# Fitting a minibinder to the aromatic patch of a YpoC-like protein

A phenylalanine sat at the heart of this binding site, with side chains from both helices of a small binder gathered around it. It belonged to the target, a YpoC-like domain-containing protein from Jeotgalibacillus, and formed an aromatic patch with a tyrosine and another phenylalanine.

Target sequence: MSSHKITLTDRYRHPLFFKETALELPVNSSSEYNLFQPLFNPDLQASYLSEEKPWEDIKKWVPILVEEWKVIEKSLASLYQSRSLEARPLMIEGISIFYMMLYWGNGRPVDLSGWEESVNDLLITCVNVHERLSFVMTRPDSYFAFIQLREMIGELHKLISKHLIMANKKTPG

Starting minibinder: MNEKELAAMIMALAMLLQAMRKSGVDDSKAYKEAEKLLDELEEEFEEYNIEEEDEEEEEEEEE

All structures and changes in binding described here were computed, and none was measured.

The binder had 63 residues, so any higher residue number below belongs to the target. On binder helix 1, I10 and M11 lay against the central phenylalanine, F144, and its companion F135. On helix 2, F45 met the target's Y143 and F144, while D39 and E42 formed salt bridges with its R139. A script made each candidate by applying substitutions to the baseline, the best design up to that point.

## The aromatic patch and its edges

The first candidate, F45Q/E46M/E57K/E62A, was predicted to bind far worse than the starting design. F45 had rested against the target's Y143 and F144, and E46 against Y143, while the tail positions 57 and 62 had no lasting partners. The candidate could not be placed reliably on the target, so the loss of the aromatic ring was only a plausible cause.

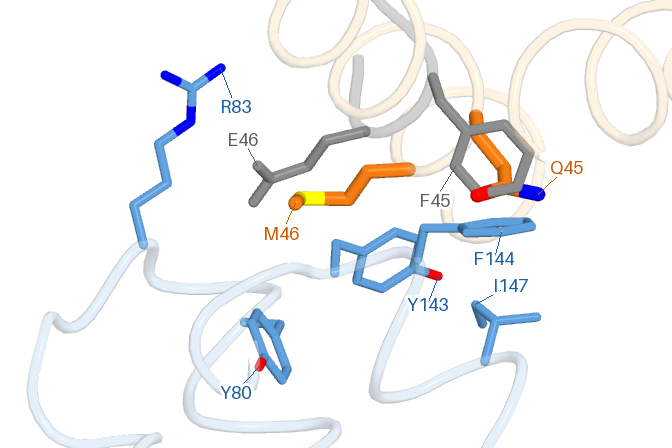
F45Q/E46M beside the target's Y143 and F144, with old side chains in gray, new ones in orange and target residues in blue. Throughout, dashed lines are the polar contacts of just the one model drawn; a bond that most other predictions lack is treated as absent in the text.

With A7K/F45L/I50F, predicted binding was worse. K7 reached the target's I147 as well as F144, L45 stayed against Y143 and F144, and F50 settled on Y80 and Q81, where isoleucine had only grazed the surface. These contacts offered no clear explanation, although leucine may have matched the target's rings less well than phenylalanine.

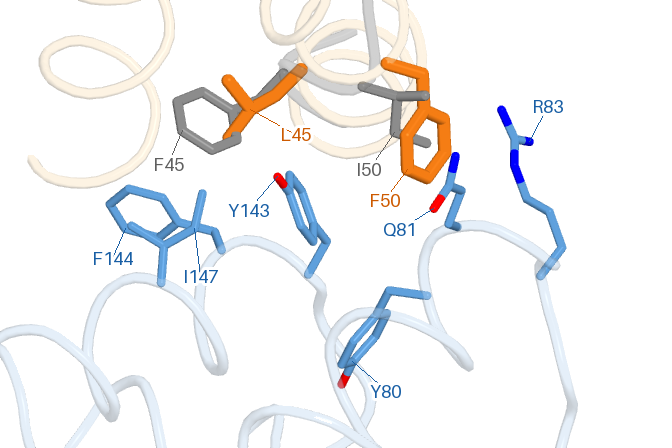
F45L/I50F with the target's Y80, Q81, Y143 and F144.

I10F/D39E/E61Y was predicted to bind far worse. F10 still touched the target's F135 and F144, but E39 lost the salt bridge to R139 and the binder shifted. Its E3 and K4 found new partners, while M11 left F144, Q18 left S134 and L38 left R139. The larger ring at position 10 may have pushed the helices out of place.

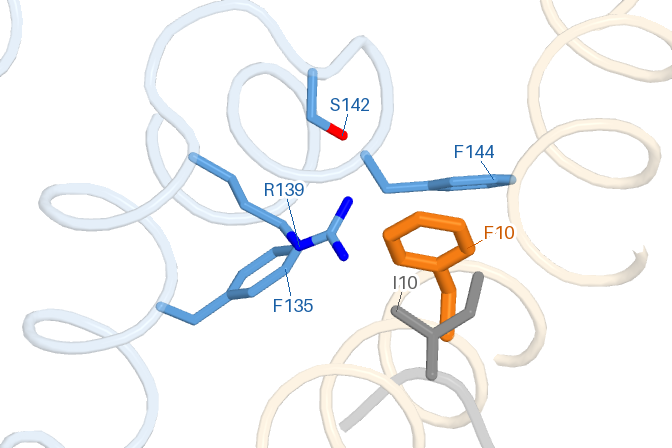
I10F near the target's F135 and F144.

Next came M15Y/Q18S/R21N, which was predicted to bind worse. Y15 lay against the target's E131 as methionine had. S18 lost glutamine's hydrogen bond to S134, probably because serine was too short, and N21 gave up a faint contact with T138.

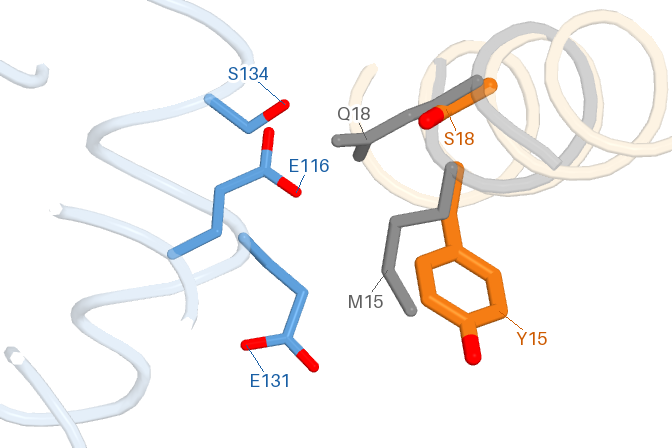
M15Y/Q18S alongside the target's E116, E131 and S134.

## Helix 2 and the target's arginines

For E42N/F45M/E53W/E61Q, the prediction was far worse binding. E42 had joined a salt bridge to the target's R139 with a hydrogen bond to S142, and neutral asparagine could not supply that charge pairing. The ring of F45 disappeared too. No dependable arrangement of the complex emerged, leaving the new contacts unknown.

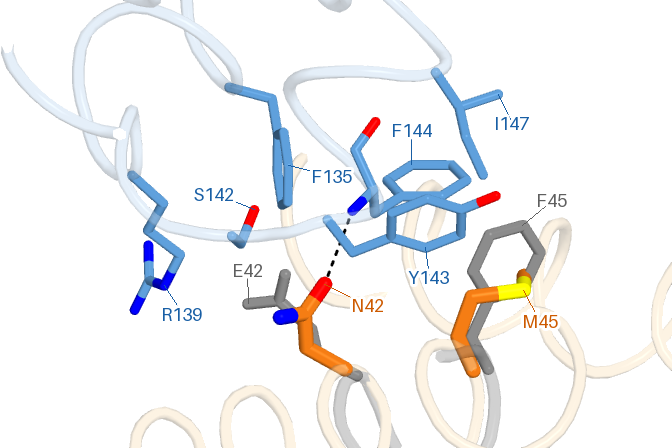
E42N/F45M with the target's R139, S142, Y143 and F144.

L38Y/D39N/E57V was predicted to bind far worse. Y38 kept leucine's contact with the target's R139, added a hydrogen bond to it and reached F135. Meanwhile N39 only brushed R139, and the binder's I10 came away from F135. Tyrosine may have gained its contacts by crowding out those of its neighbors.

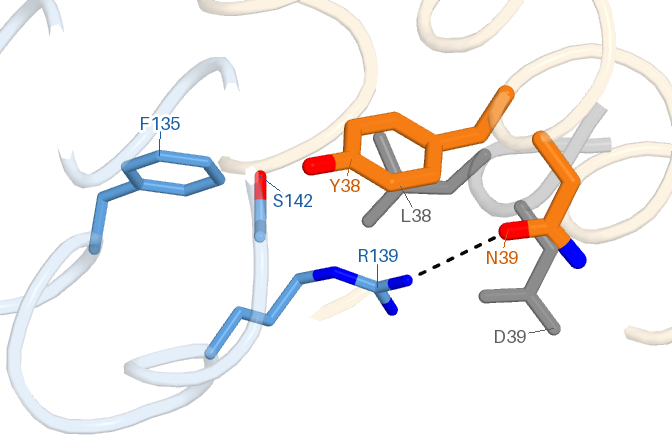
L38Y/D39N beside the target's F135, R139 and S142.

The candidate carrying E42A/F45Q/E46D was expected to bind far worse. It removed the carboxylate that had faced the target's R139 and the ring that had met Y143 and F144, and it shortened the side chain at 46. Its position on the target was uncertain, perhaps because helix 2 had too little left to hold it there.

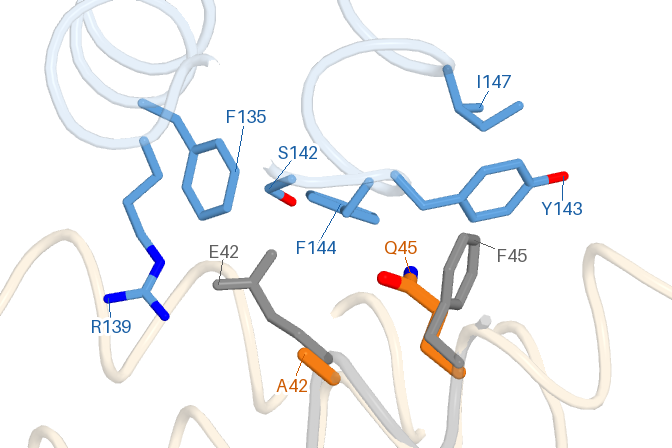
E42A/F45Q laid onto the earlier design's pose, near the target's R139, S142, Y143 and F144.

A7T/E46Q/E62N was predicted to bind better and became the baseline. T7 remained against the target's F144, and N62 had no regular partner. Q46 kept the contact with Y143, added one with R83 and formed a hydrogen bond to the backbone of Y80. Nearby, the binder's E43 gained a salt bridge with R83. Glutamine can donate a hydrogen bond to a backbone carbonyl, which charged glutamate cannot, so it was a plausible contributor, though never tested alone.

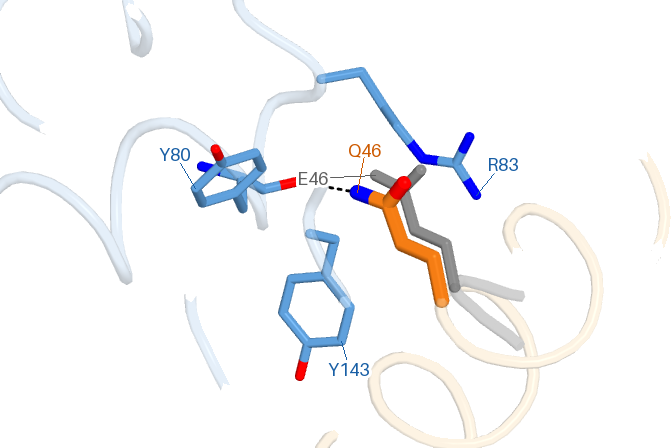
E46Q among the target's Y80, R83 and Y143.

## Where both helices meet the target

R21L/D39E/F45Q/N49Q was predicted to bind far worse than this new baseline. F45 had been touching the target's Y143, F144 and I147, with N49 also on Y143 and D39 paired with R139. The modelled complex was too uncertain to read, but a polar amide at 45 seemed a poor match for such a hydrophobic surface.

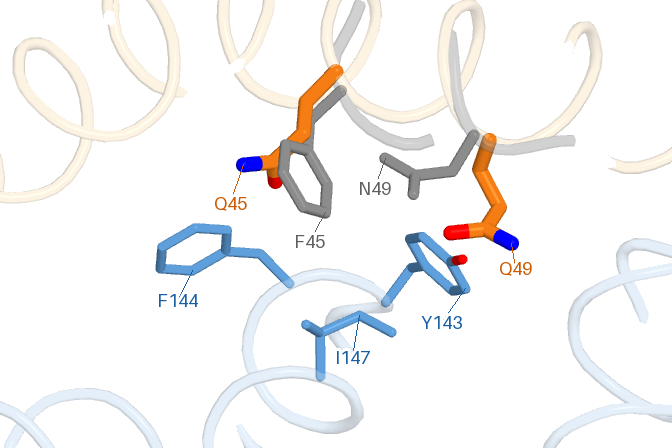
F45Q/N49Q next to the target's Y143, F144 and I147.

T7I/M11Y/Q18R/L38E gave much worse predicted binding. I7 stayed on the target's F144, Y11 left E131 but formed a hydrogen bond to Q148, and E38 gained a salt bridge with R139. R18 exchanged the hydrogen bond to S134 for a salt bridge with E116. The new contacts looked reasonable individually and did not account for so large a decline.

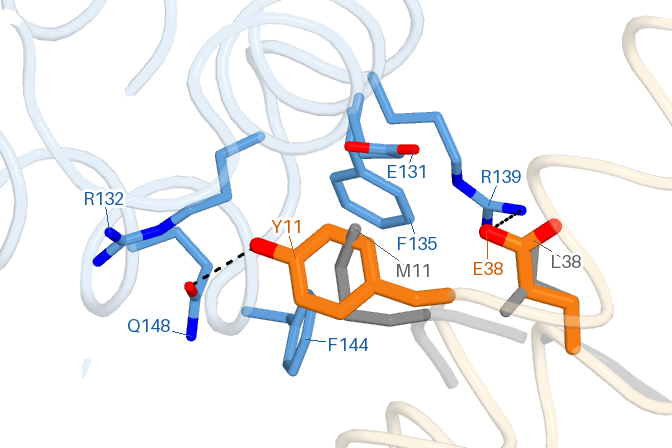
M11Y/L38E with the target's F135, R139, F144 and Q148.

Q18S/E42T/Q46F was predicted to bind far worse. S18 lost touch with the target's S134, and T42 lay against F135 without glutamate's bonds to R139 and S142. F46 still met R83 and Y143 but could not hydrogen-bond to Y80. Since F45 was retained, the result suggested that the surrounding polar links mattered too.

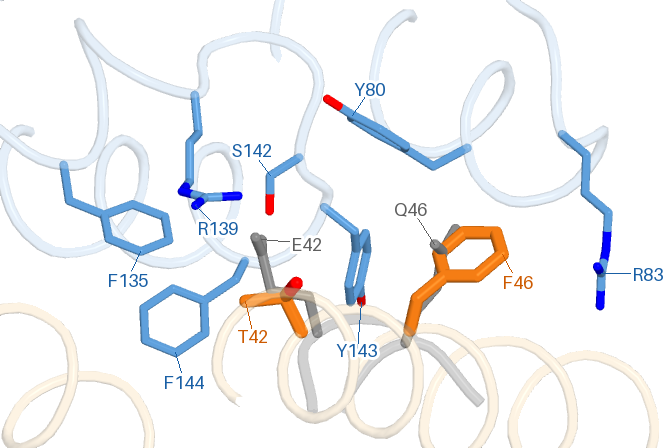
E42T/Q46F near the target's Y80, R83, R139, S142 and Y143.

With I10V/D39V/F45E, the design was expected to bind far worse. The substitutions shrank a side chain that had touched the target's F135 and F144, removed an acidic partner of R139 and put a charge where the ring had been. Burying a carboxylate is usually costly, though there was no trustworthy structure to check that explanation against.

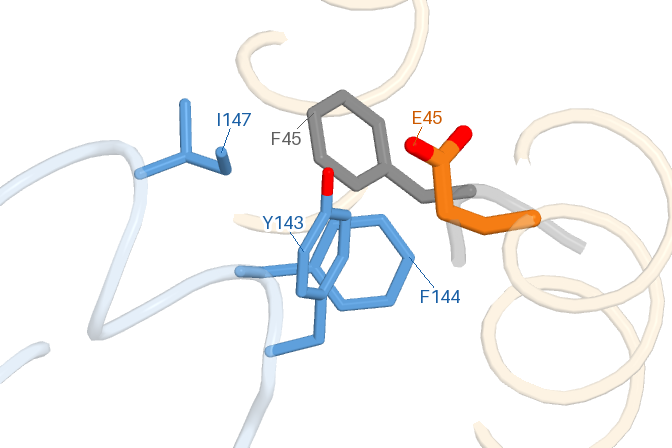
F45E beside the target's Y143, F144 and I147.

Computed binding for Q18L/L38F/E47K/D54L was far worse. L18 spread over the target's S134, F135 and T138 but gave up the hydrogen bond, and F38 reached F135 in addition to R139. The binder's E42 shifted its packing from R139 toward S142 and F144, while I10 left F135 and Q46 left R83. As with tyrosine earlier, a ring at 38 may have competed with I10 for space.

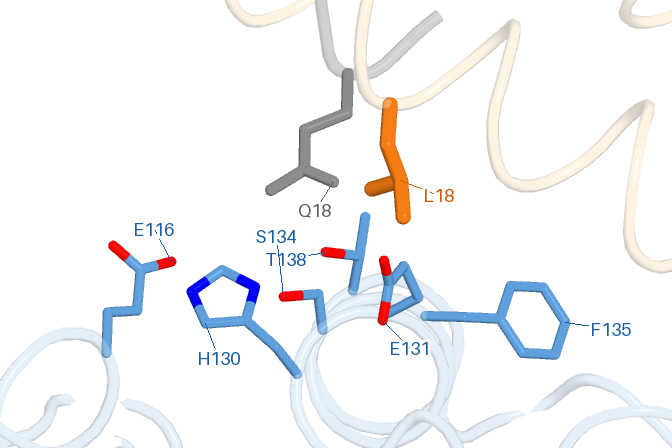
Q18L with the target's S134, F135 and T138.

## Around the target's Y143

T7V/F45V/N49M was predicted to bind far worse. V7 and M49 kept their predecessors' partners, the target's F144 and Y143 respectively. V45, however, touched only F144, losing Y143 and I147. Valine was hydrophobic but apparently too small to span this surface.

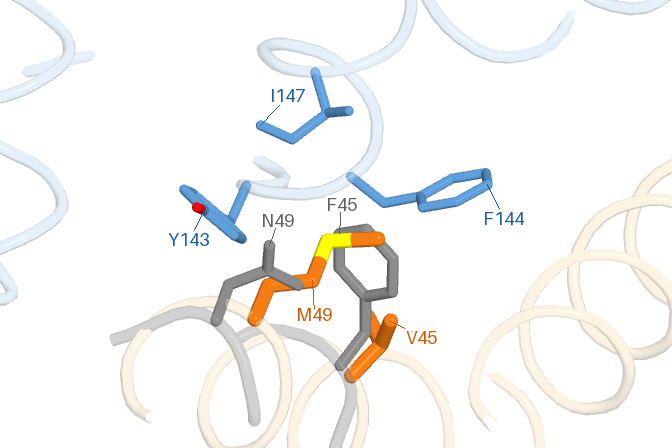
F45V/N49M alongside the target's Y143, F144 and I147.

Y48T/N49Y/I50E was predicted to bind better, and all three substitutions entered the baseline. Position 48 had no stable target contact before or after, and Y49 only grazed the target's Y143, where asparagine had rested. E50 kept isoleucine's contact with Q81, added a hydrogen bond to its backbone and reached Y143. The binder's E51 also gained a backbone hydrogen bond to Y143 and a salt bridge with R150. This edge of the site seemed to suit a polar network.

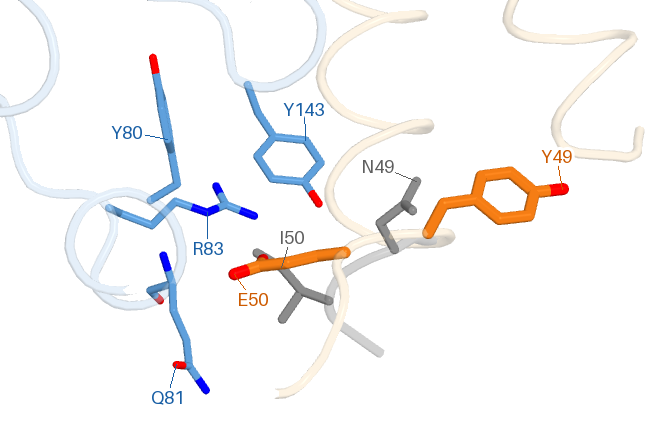
N49Y/I50E near the target's Y80, Q81, R83 and Y143.

For I10M/F45I/E53V, predicted binding was far worse than the updated baseline. M10 lost the target's F135, as did the neighboring M11, and I45 held Y143 and I147 but missed F144. E50 also lost its hydrogen bond to Q81. New contacts elsewhere, including L38 on F135, apparently did not compensate for the altered fit over the aromatic patch.

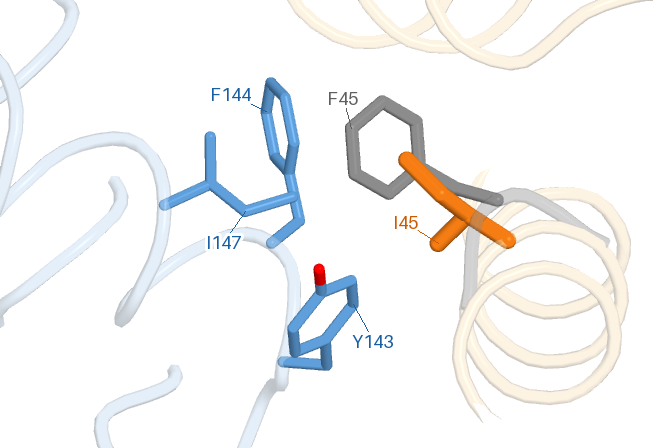
F45I with the target's Y143, F144 and I147.

## Helix 1 and the surface around the target's S134

A14F/Q18K/D27E/D39N was predicted to bind better and was carried forward as the baseline. A14 had touched only the target's F135, whereas F14 also covered S134, T138 and R139, probably filling unused room. K18 kept the hydrogen bond to S134 and added a salt bridge with E116. N39 held R139 through a hydrogen bond in place of a salt bridge, and E27 stayed out of the interface. The gain came even though the binder's E3 approached the like-charged E151 and E51 lost its bond to Y143. No single substitution could be given the credit.

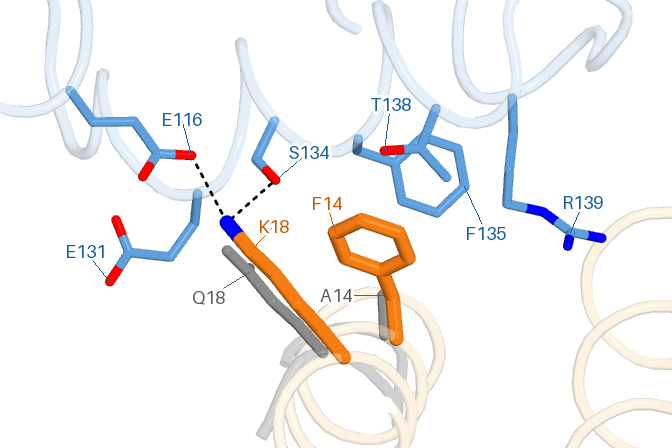
A14F/Q18K beside the target's E116, S134, F135, T138 and R139.

N2T/M15L/D54A was predicted to bind about as well as the baseline, which stayed in place. L15 took over methionine's contact with the target's E131, while A54 lost a hydrogen bond to Q81. Elsewhere, the binder's Y49 engaged Y143, I147 and R150, but M11, F14 and E50 each gave up some contact. The gains and losses may have cancelled.

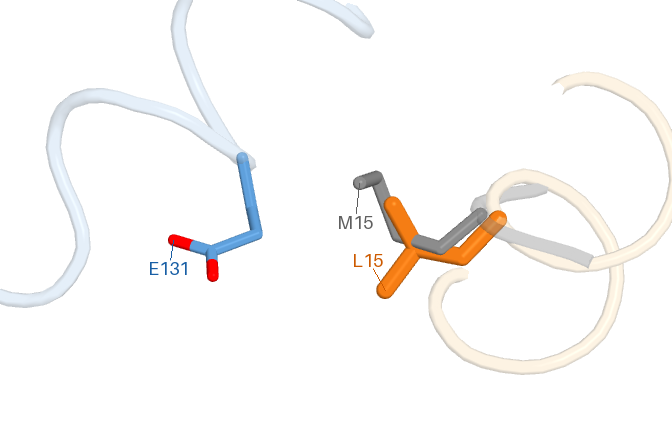
M15L next to the target's E131.

## The whole interface

The best design combined A7T/E46Q/E62N, Y48T/N49Y/I50E and A14F/Q18K/D27E/D39N. It was predicted to bind far better than the start, and its interface was modelled with confidence.

Final sequence: MNEKELTAMIMALFMLLKAMRKSGVDESKAYKEAEKLLNELEEEFQETYEEEEDEEEEEEENE

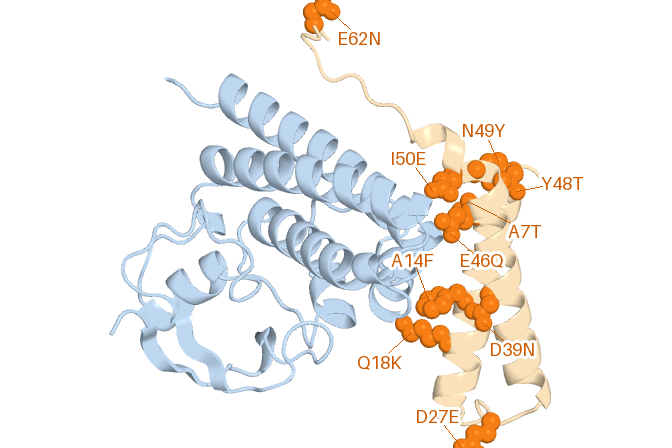
The final complex, with the target in pale blue, the binder in pale orange and side chains that differ from the start as orange spheres.

The predictions favored a closely fitted hydrophobic center, with the binder's F45 across the target's Y143, F144 and I147, and I10 and M11 against F135 and F144. Small T7 sat beside F144, and position 14 had room for phenylalanine near F135 and T138.

Around that center, they favored polar side chains with the right reach: E42 for the target's R139 and S142, Q46 for the backbone of Y80, and E50 for the backbone of Q81. At 18, lysine reached E116 while preserving the hydrogen bond to S134. In the final design, N39 also engaged R139, and the acidic E43 and E53 paired with R83 and R150.

Because substitutions always came in groups, the lessons for individual positions remained inferences. Still, predicted binding fell in every candidate that replaced F45, E42, I10 or L38, or that lost the hydrogen bond from position 18, even when new contacts appeared. The predictions favored keeping those anchors, avoiding bulky rings at 10 and 38, and extending the interface at its edges.